How can an antibody grip a surface where exposed tryptophan, proline and leucine sit beside a cluster of arginines? The oily groups need covering, while the arginines combine long, packable stems with charged tips that need water or a polar partner. This site on an mRNA interferase poses both problems.

The target sequence is: MPRRGTNGRPRTTDHGPRHSATGWPVLRGEIWQVDLSPVRGSEPDKQWPAIVVSNDRANSTAARLGRGVISVVPITSNADRVYPFQVLLSPGPSGLTVESKGQAEQVRSIAVQRFMRRIGRVSSTELAAIDDALRLHLDL

The starting antibody Fv is: VH: EVTLKESGPALVKPTQTLTLTCTFSGFSLTDSDNYAGWIRQPPGKALEWLANIYYNDITNYNPSLKNRLTISKDTSKNQVVLTMTNMDPVDTATYYCARWEFYYADVWGQGTMVTVSS VL: DIQMTQSPSSLSASVGDRVTITCLASEDIYNDLAWYQQKPGKAPKLLIYAASKLQSGVPSRFSGSGSGTDYTLTISSLQPEDFATYYCQQYYNAGQTFGGGTKVEIK

Predicted starting complex, target first:
């Protein structure tokens, strides 16, 4: 399926991510497509689903300022093995199409401008499991 | 079942502050899966989004009106409150509260008509 | 902000007709579009989200299509209860702007 060209328009590499232009808040437990490429504004297939895990005061400050970072746990569809610092995620309200896993050991800070669009959220049970995985990984 | 009901004055004089209350049943304002907000509609005209509030009091405002709007909630009463300052006759409208599931308003209140005149 | 242009502003149609309503966004909105139905004196009711996803409880004669900037609501066989005004709304950005509405009058 072609990216950004489903209405017949050609896909272009000069289409950068919408910096805080969407204006939607970024909230803990939400799953967003984020741009993880070395150069911001890469093609959409360089976007990854990730779970927001920083606190909502920090998230709100970054959104208000249009700059700063938000911490995320990346998601992979490769869920063949789920280690104690990882969490199995169900498709559905998450916006995921297949069973996936959150990799808390891959937690990272992402510039707020790299947040493209919200695709869903994890359940409260899954978020609690992400919290436990982060505690395990970070020895907290 | 989620239901919403607006309450507030039917008549407001120019320059006064409008305060509207929305009472929710069937879900909790502490639930991070959903959020609340307000939309208005002048008679015979299109809908205009006003504000949203999230479970943790993060707010989002229509930028053309943000200096006039305040949205807050009282979780003990399961209520959301909209305040709009410096009312003008052009603000005459039906005001709706609504619940957003994700990015779209999936449940609406009945609406309350507010007339702004001398 | 993102401007939403609906057409036509009004139309008249007979029961059983196929009705189409179009919504044009001033920029790409990536299928972040909802359709609402509003009957006289009533609150709007969500029909379609994500451009083409039918809300629970909405009759299957309603459908949405489109992408990019061009979106369409279709009523495959108009019923008497479908007399209403229809609004599109983009939610790609938090401005959440609505189209001007399309009034559908039955005969």

All structures and outcomes here come from computed predictions, not from measurements of binding. HC and LC denote the antibody's heavy and light chains, each numbered sequentially.

At the start, HC F102 lies against target R118 and G120, and LC Q96 against target W24. What follows from HC F to N at position 102 with LC Q to F at position 96? Predicted affinity decreases sharply, and the model cannot place the antibody reliably. This round alone cannot separate the two mutations.

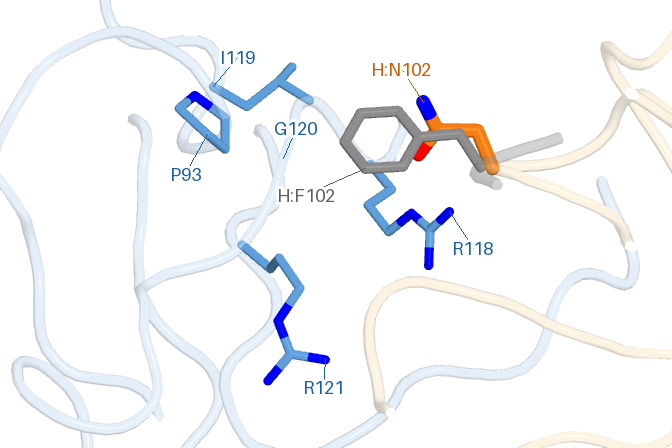
HC F to N at position 102 is overlaid on the earlier pose near target R118 and G120, with the old side chain gray, the new one orange and the target blue. Here and below, any dashes link polar atoms that lie close in one sampled model; only those that persist from model to model count as bonds in the text.

HC S32 hydrogen-bonds to target R121, while HC Y54 covers target P25 and L27. How do HC S to D at position 32 and Y to L at position 54 fare? The variant ranks lower, with no dependable pose to explain why.

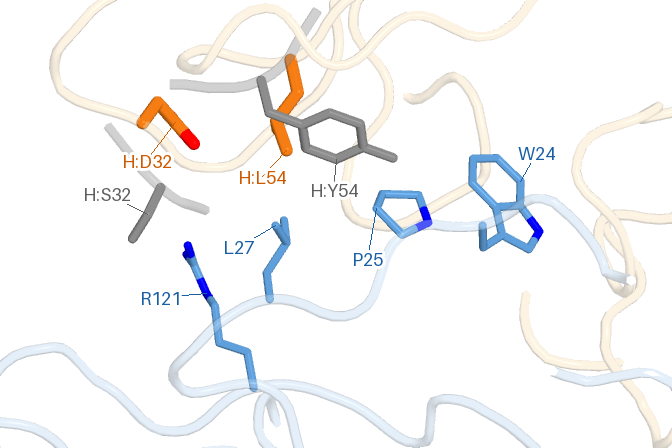
HC S to D at position 32 and Y to L at position 54 appear with target P25, L27 and R121.

What about HC F to N at position 102 alone, removing the ring beside target R118 and G120? The ranking is essentially unchanged, so the starting design stays. The pose shifts: HC N102 only grazes target R121, but LC Y30 and Y92 gain packing against target R117, perhaps compensating. The first round's loss therefore seems to involve LC F96, alone or in combination.

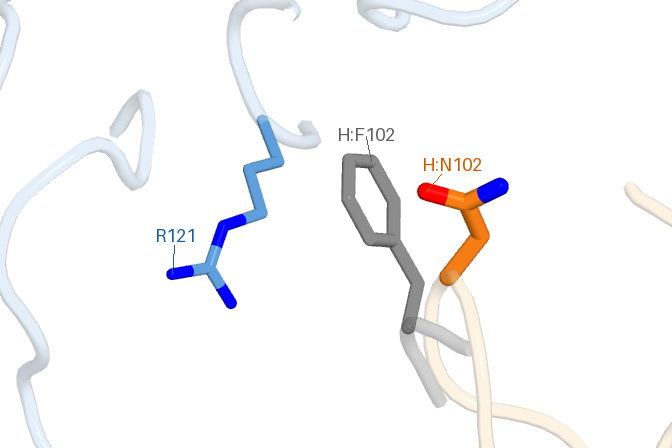
HC F to N at position 102 is shown near target R121, with the old binder overlaid on the new pose.

HC Y35 and Y103 both touch target W24, and HC F102 and Y103 both touch target R118. What if HC takes Y to A at position 35, F to W at position 102 and Y to I at position 103? The modelled interface deteriorates greatly, leaving no trustworthy pose. Removing both tyrosine rings from target W24 may contribute, as may the bulkier HC W102.

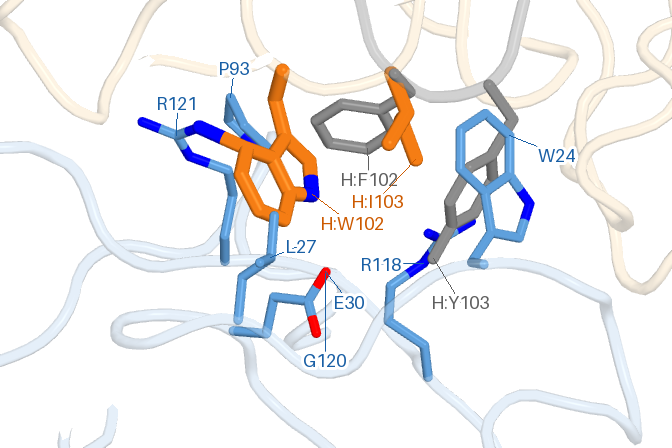
HC F to W at position 102 and Y to I at position 103 appear with target W24, R118 and G120.

Besides packing against target W24 and R118, HC Y103 hydrogen-bonds to that arginine's backbone. What does HC Y to I at position 103 do alone? Predicted affinity increases, making this the best design so far. The isoleucine keeps the packing on target R118, and in a shifted pose HC F102 reaches target E30 and R121. The smaller side chain may let its neighbour settle in.

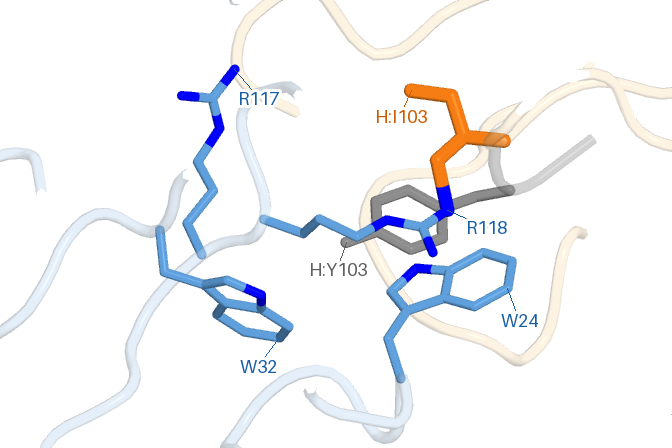
HC Y to I at position 103 is drawn beside target W24, R117 and R118.

HC N56 now skims target D56, and HC I58 rests on target P25 and S60. How does the design respond to HC N to D at position 56 and I to T at position 58? It is predicted to bind worse. HC T58 hydrogen-bonds to target S60, but the new aspartate sits near target D56, and repulsion probably outweighs that gain.

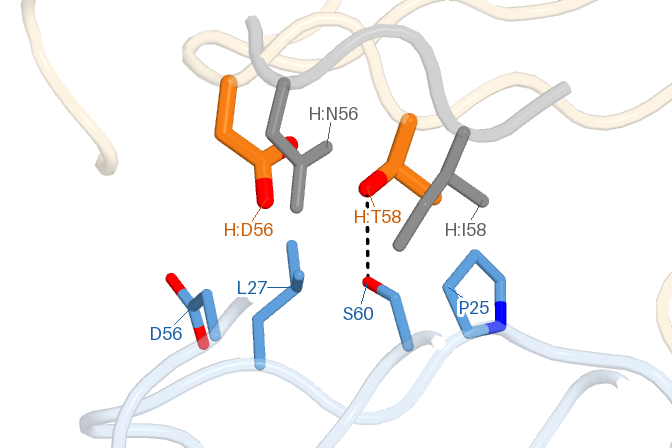
HC N to D at position 56 and I to T at position 58 appear with target P25, D56 and S60.

Suppose instead HC takes I to D at position 58, beside target P25 and S60, and N to V at position 60, which scarcely reaches target G23 and W24? The modelled interaction gets stronger, and both mutations carry forward. HC D58 hydrogen-bonds to target S60 while still touching target P25, and HC V60 packs against that proline too. The pair plausibly suits this mixed patch by matching carboxylate to hydroxyl and hydrocarbon to ring.

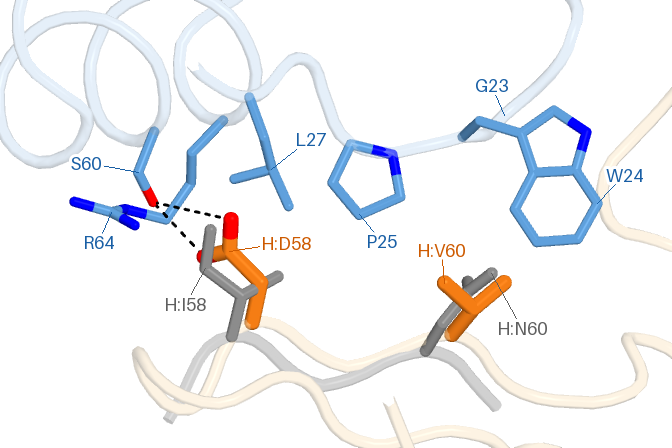
HC I to D at position 58 and N to V at position 60 are shown with target W24, P25 and S60.

HC D33 contacts target R121, HC Y54 covers target P25 and L27, and LC D32 forms a salt bridge with target R117. What comes of HC D to E at position 33, HC Y to M at position 54 and LC D to T at position 32? The variant ranks far lower, and its placement is uncertain. Losing a ring or a charge could matter, but neither is isolated.

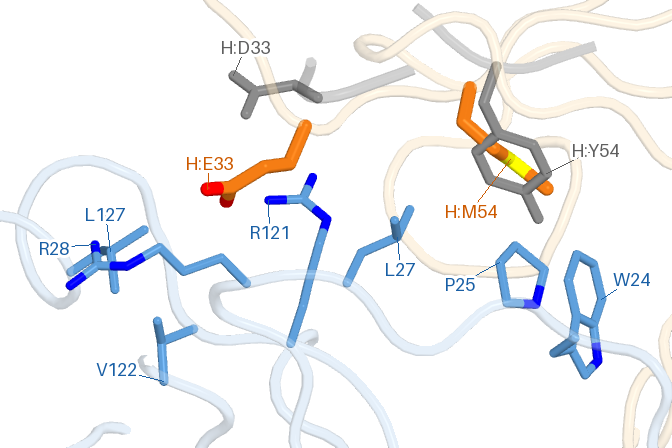
HC D to E at position 33 and Y to M at position 54 appear with target P25, L27 and R121.

HC F102 lies across target E30, R118 and G120. How does HC F to D at position 102 compare? Predicted affinity decreases. The aspartate forms a salt bridge with target R118, but the pose moves and HC D33 loses its backbone hydrogen bond to target R121. One charge pair apparently fails to repay the lost contacts.

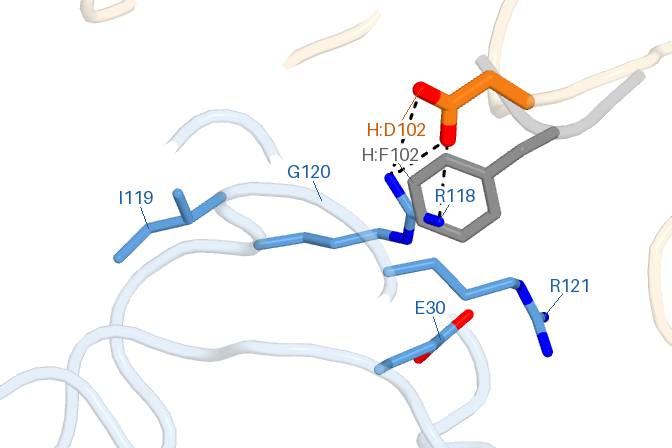
HC F to D at position 102 is drawn with target E30, R118 and R121.

In the best design so far, HC I103 only brushes target R118 and I119. What happens with HC I to Y at position 103? The modelled interaction gets much weaker. The tyrosine packs against target W24 and R118, while HC F102 loses target E30. The adjacent rings may compete for room, though the contacts hardly explain so large a drop.

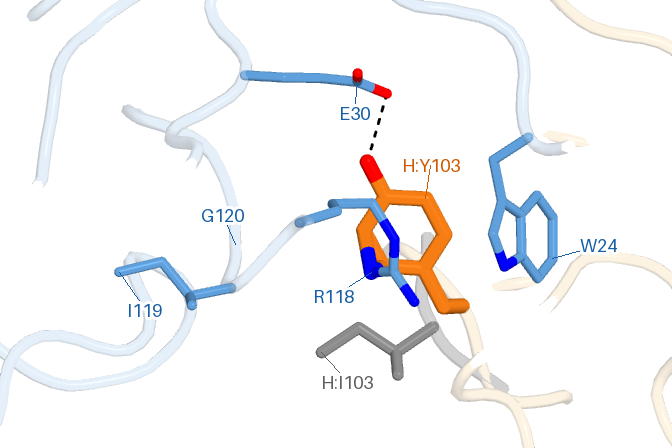
HC I to Y at position 103 appears beside target W24, E30 and R118.

With HC F102 on target E30, R118 and G120, and HC I103 at that patch's edge, what do HC F to P at position 102 and I to V at position 103 bring? The design is predicted to bind far worse. HC V103 packs against target R118, but HC P102 makes only glancing contacts. Proline may constrain the loop unfavorably.

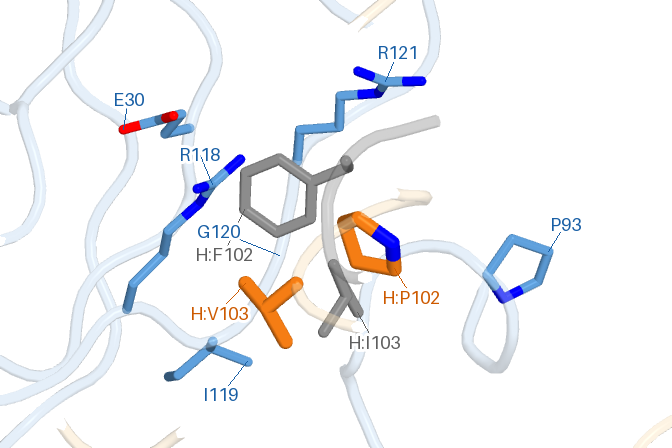
HC F to P at position 102 and I to V at position 103 are shown with target E30, R118 and G120.

LC A94 shares a backbone hydrogen bond with target T22 and nestles against target G23 and W24. What if LC A to E at position 94 accompanies HC I to T at position 103, on the fringe of target R118? Predicted affinity decreases steeply, and no reliable pose emerges. Glutamate may be too large for the alanine's place, although the threonine could also contribute.

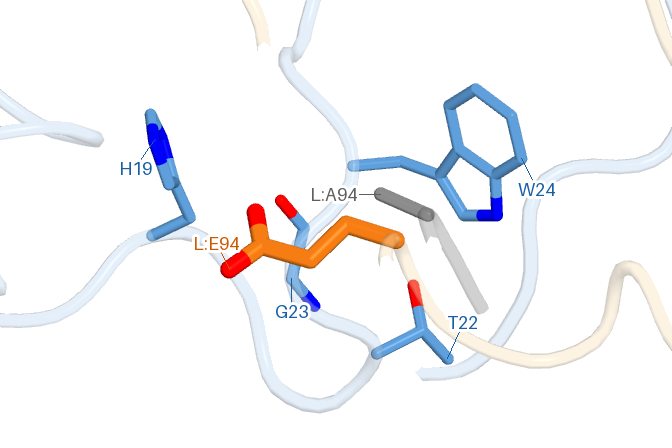
LC A to E at position 94 is drawn with target T22, G23 and W24.

LC Y91 makes a backbone hydrogen bond to target W24, while HC F102 packs against target R118 and HC I103 grazes it. How do HC F to N at position 102, HC I to Y at position 103 and LC Y to I at position 91 fare together? The modelled interface improves, and all three carry forward.

In the shifted pose, HC Y103 lies along target R118, G120 and R121, hydrogen-bonding to target E30 and the G120 backbone. LC I91 keeps the backbone bond, though LC D32 loses its salt bridge. The small HC N102 seems to leave the phenylalanine's former place to the tyrosine. Yet the same HC pair brings no gain in the third round, so LC I91 or HC D58 and V60 probably matter too.

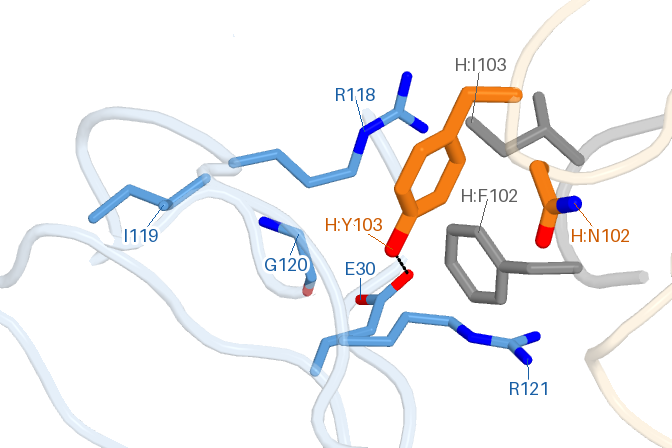
HC F to N at position 102 and I to Y at position 103 appear with target E30, R118, G120 and R121.

HC D58 bonds to target S60, LC Y30 leans on target R117, and LC G95 has no steady partner. What results from HC D to I at position 58, LC Y to S at position 30 and LC G to P at position 95? The variant ranks lower. HC I58 packs without the hydrogen bond, LC S30 hardly reaches target R117, and LC P95 still lacks a partner. Either lost contact, or a stiffer loop, could be responsible.

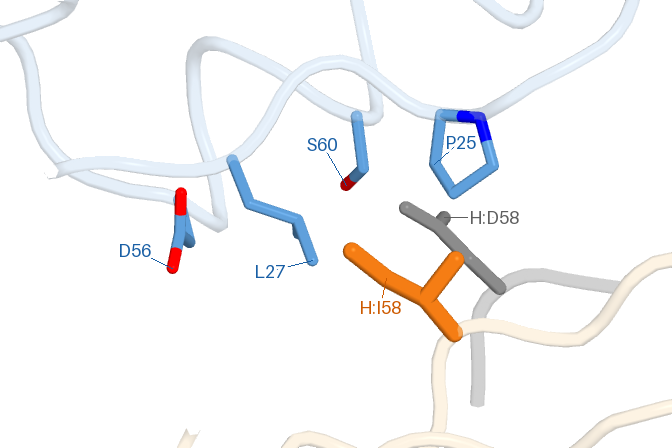
HC D to I at position 58 is shown with target P25 and S60.

HC Y103 spans target E30, R118, G120 and R121, whereas HC N102 and LC D32 lightly touch target R121 and R118, respectively. What about HC N to Y at position 102, HC Y to T at position 103 and LC D to T at position 32? The modelled interface deteriorates severely, with no credible pose. Losing the tyrosine's packing and hydrogen bonds is a plausible, unproven cause.

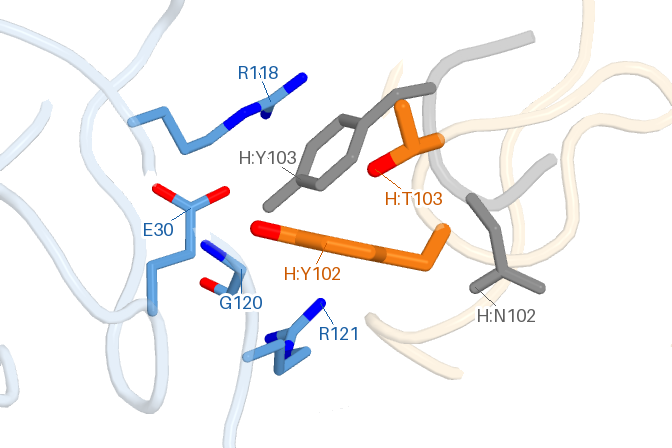
HC N to Y at position 102 and Y to T at position 103 appear with target E30, R118, G120 and R121.

The best design overall comes from the thirteenth round and ranks far higher than the start, differing by HC D58, V60 and N102 and LC I91.

Its sequence is: VH: EVTLKESGPALVKPTQTLTLTCTFSGFSLTDSDNYAGWIRQPPGKALEWLANIYYNDDTVYNPSLKNRLTISKDTSKNQVVLTMTNMDPVDTATYYCARWENYYADVWGQGTMVTVSS VL: DIQMTQSPSSLSASVGDRVTITCLASEDIYNDLAWYQQKPGKAPKLLIYAASKLQSGVPSRFSGSGSGTDYTLTISSLQPEDFATYYCQQIYNAGQTFGGGTKVEIK

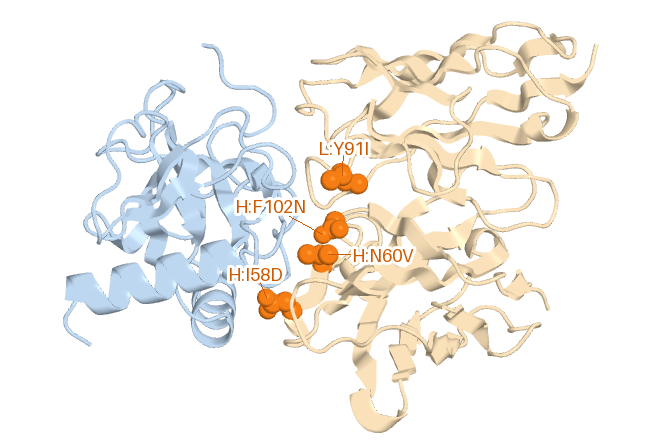
The whole final complex shows the target in pale blue and the binder in pale orange, with side chains that differ from the start as orange spheres.

Against target E30, R118, G120 and R121, the predictions favor one aromatic ring across HC positions 102 and 103, best supplied here by Y103 beside a small N102, with HC D33 pairing with target R121. Around target P25 and L27 they favor packing from HC Y54 and V60, flanked by hydrogen bonds from HC Y55 to target D56 and HC D58 to target S60. LC positions 91 to 94 and Q96 hold target T22 to W24 through backbone bonds and close packing, with a small residue at LC 94, while LC Y30 and Y92 cover target R117.

The predictions discourage an acid facing target D56, aspartate at HC 102, and the adjacent rings of HC F102 and Y103. With less certainty, because these mutations come in groups, they also discourage proline at HC 102, glutamate at LC 94, phenylalanine at LC 96 and loss of the ring at HC 54.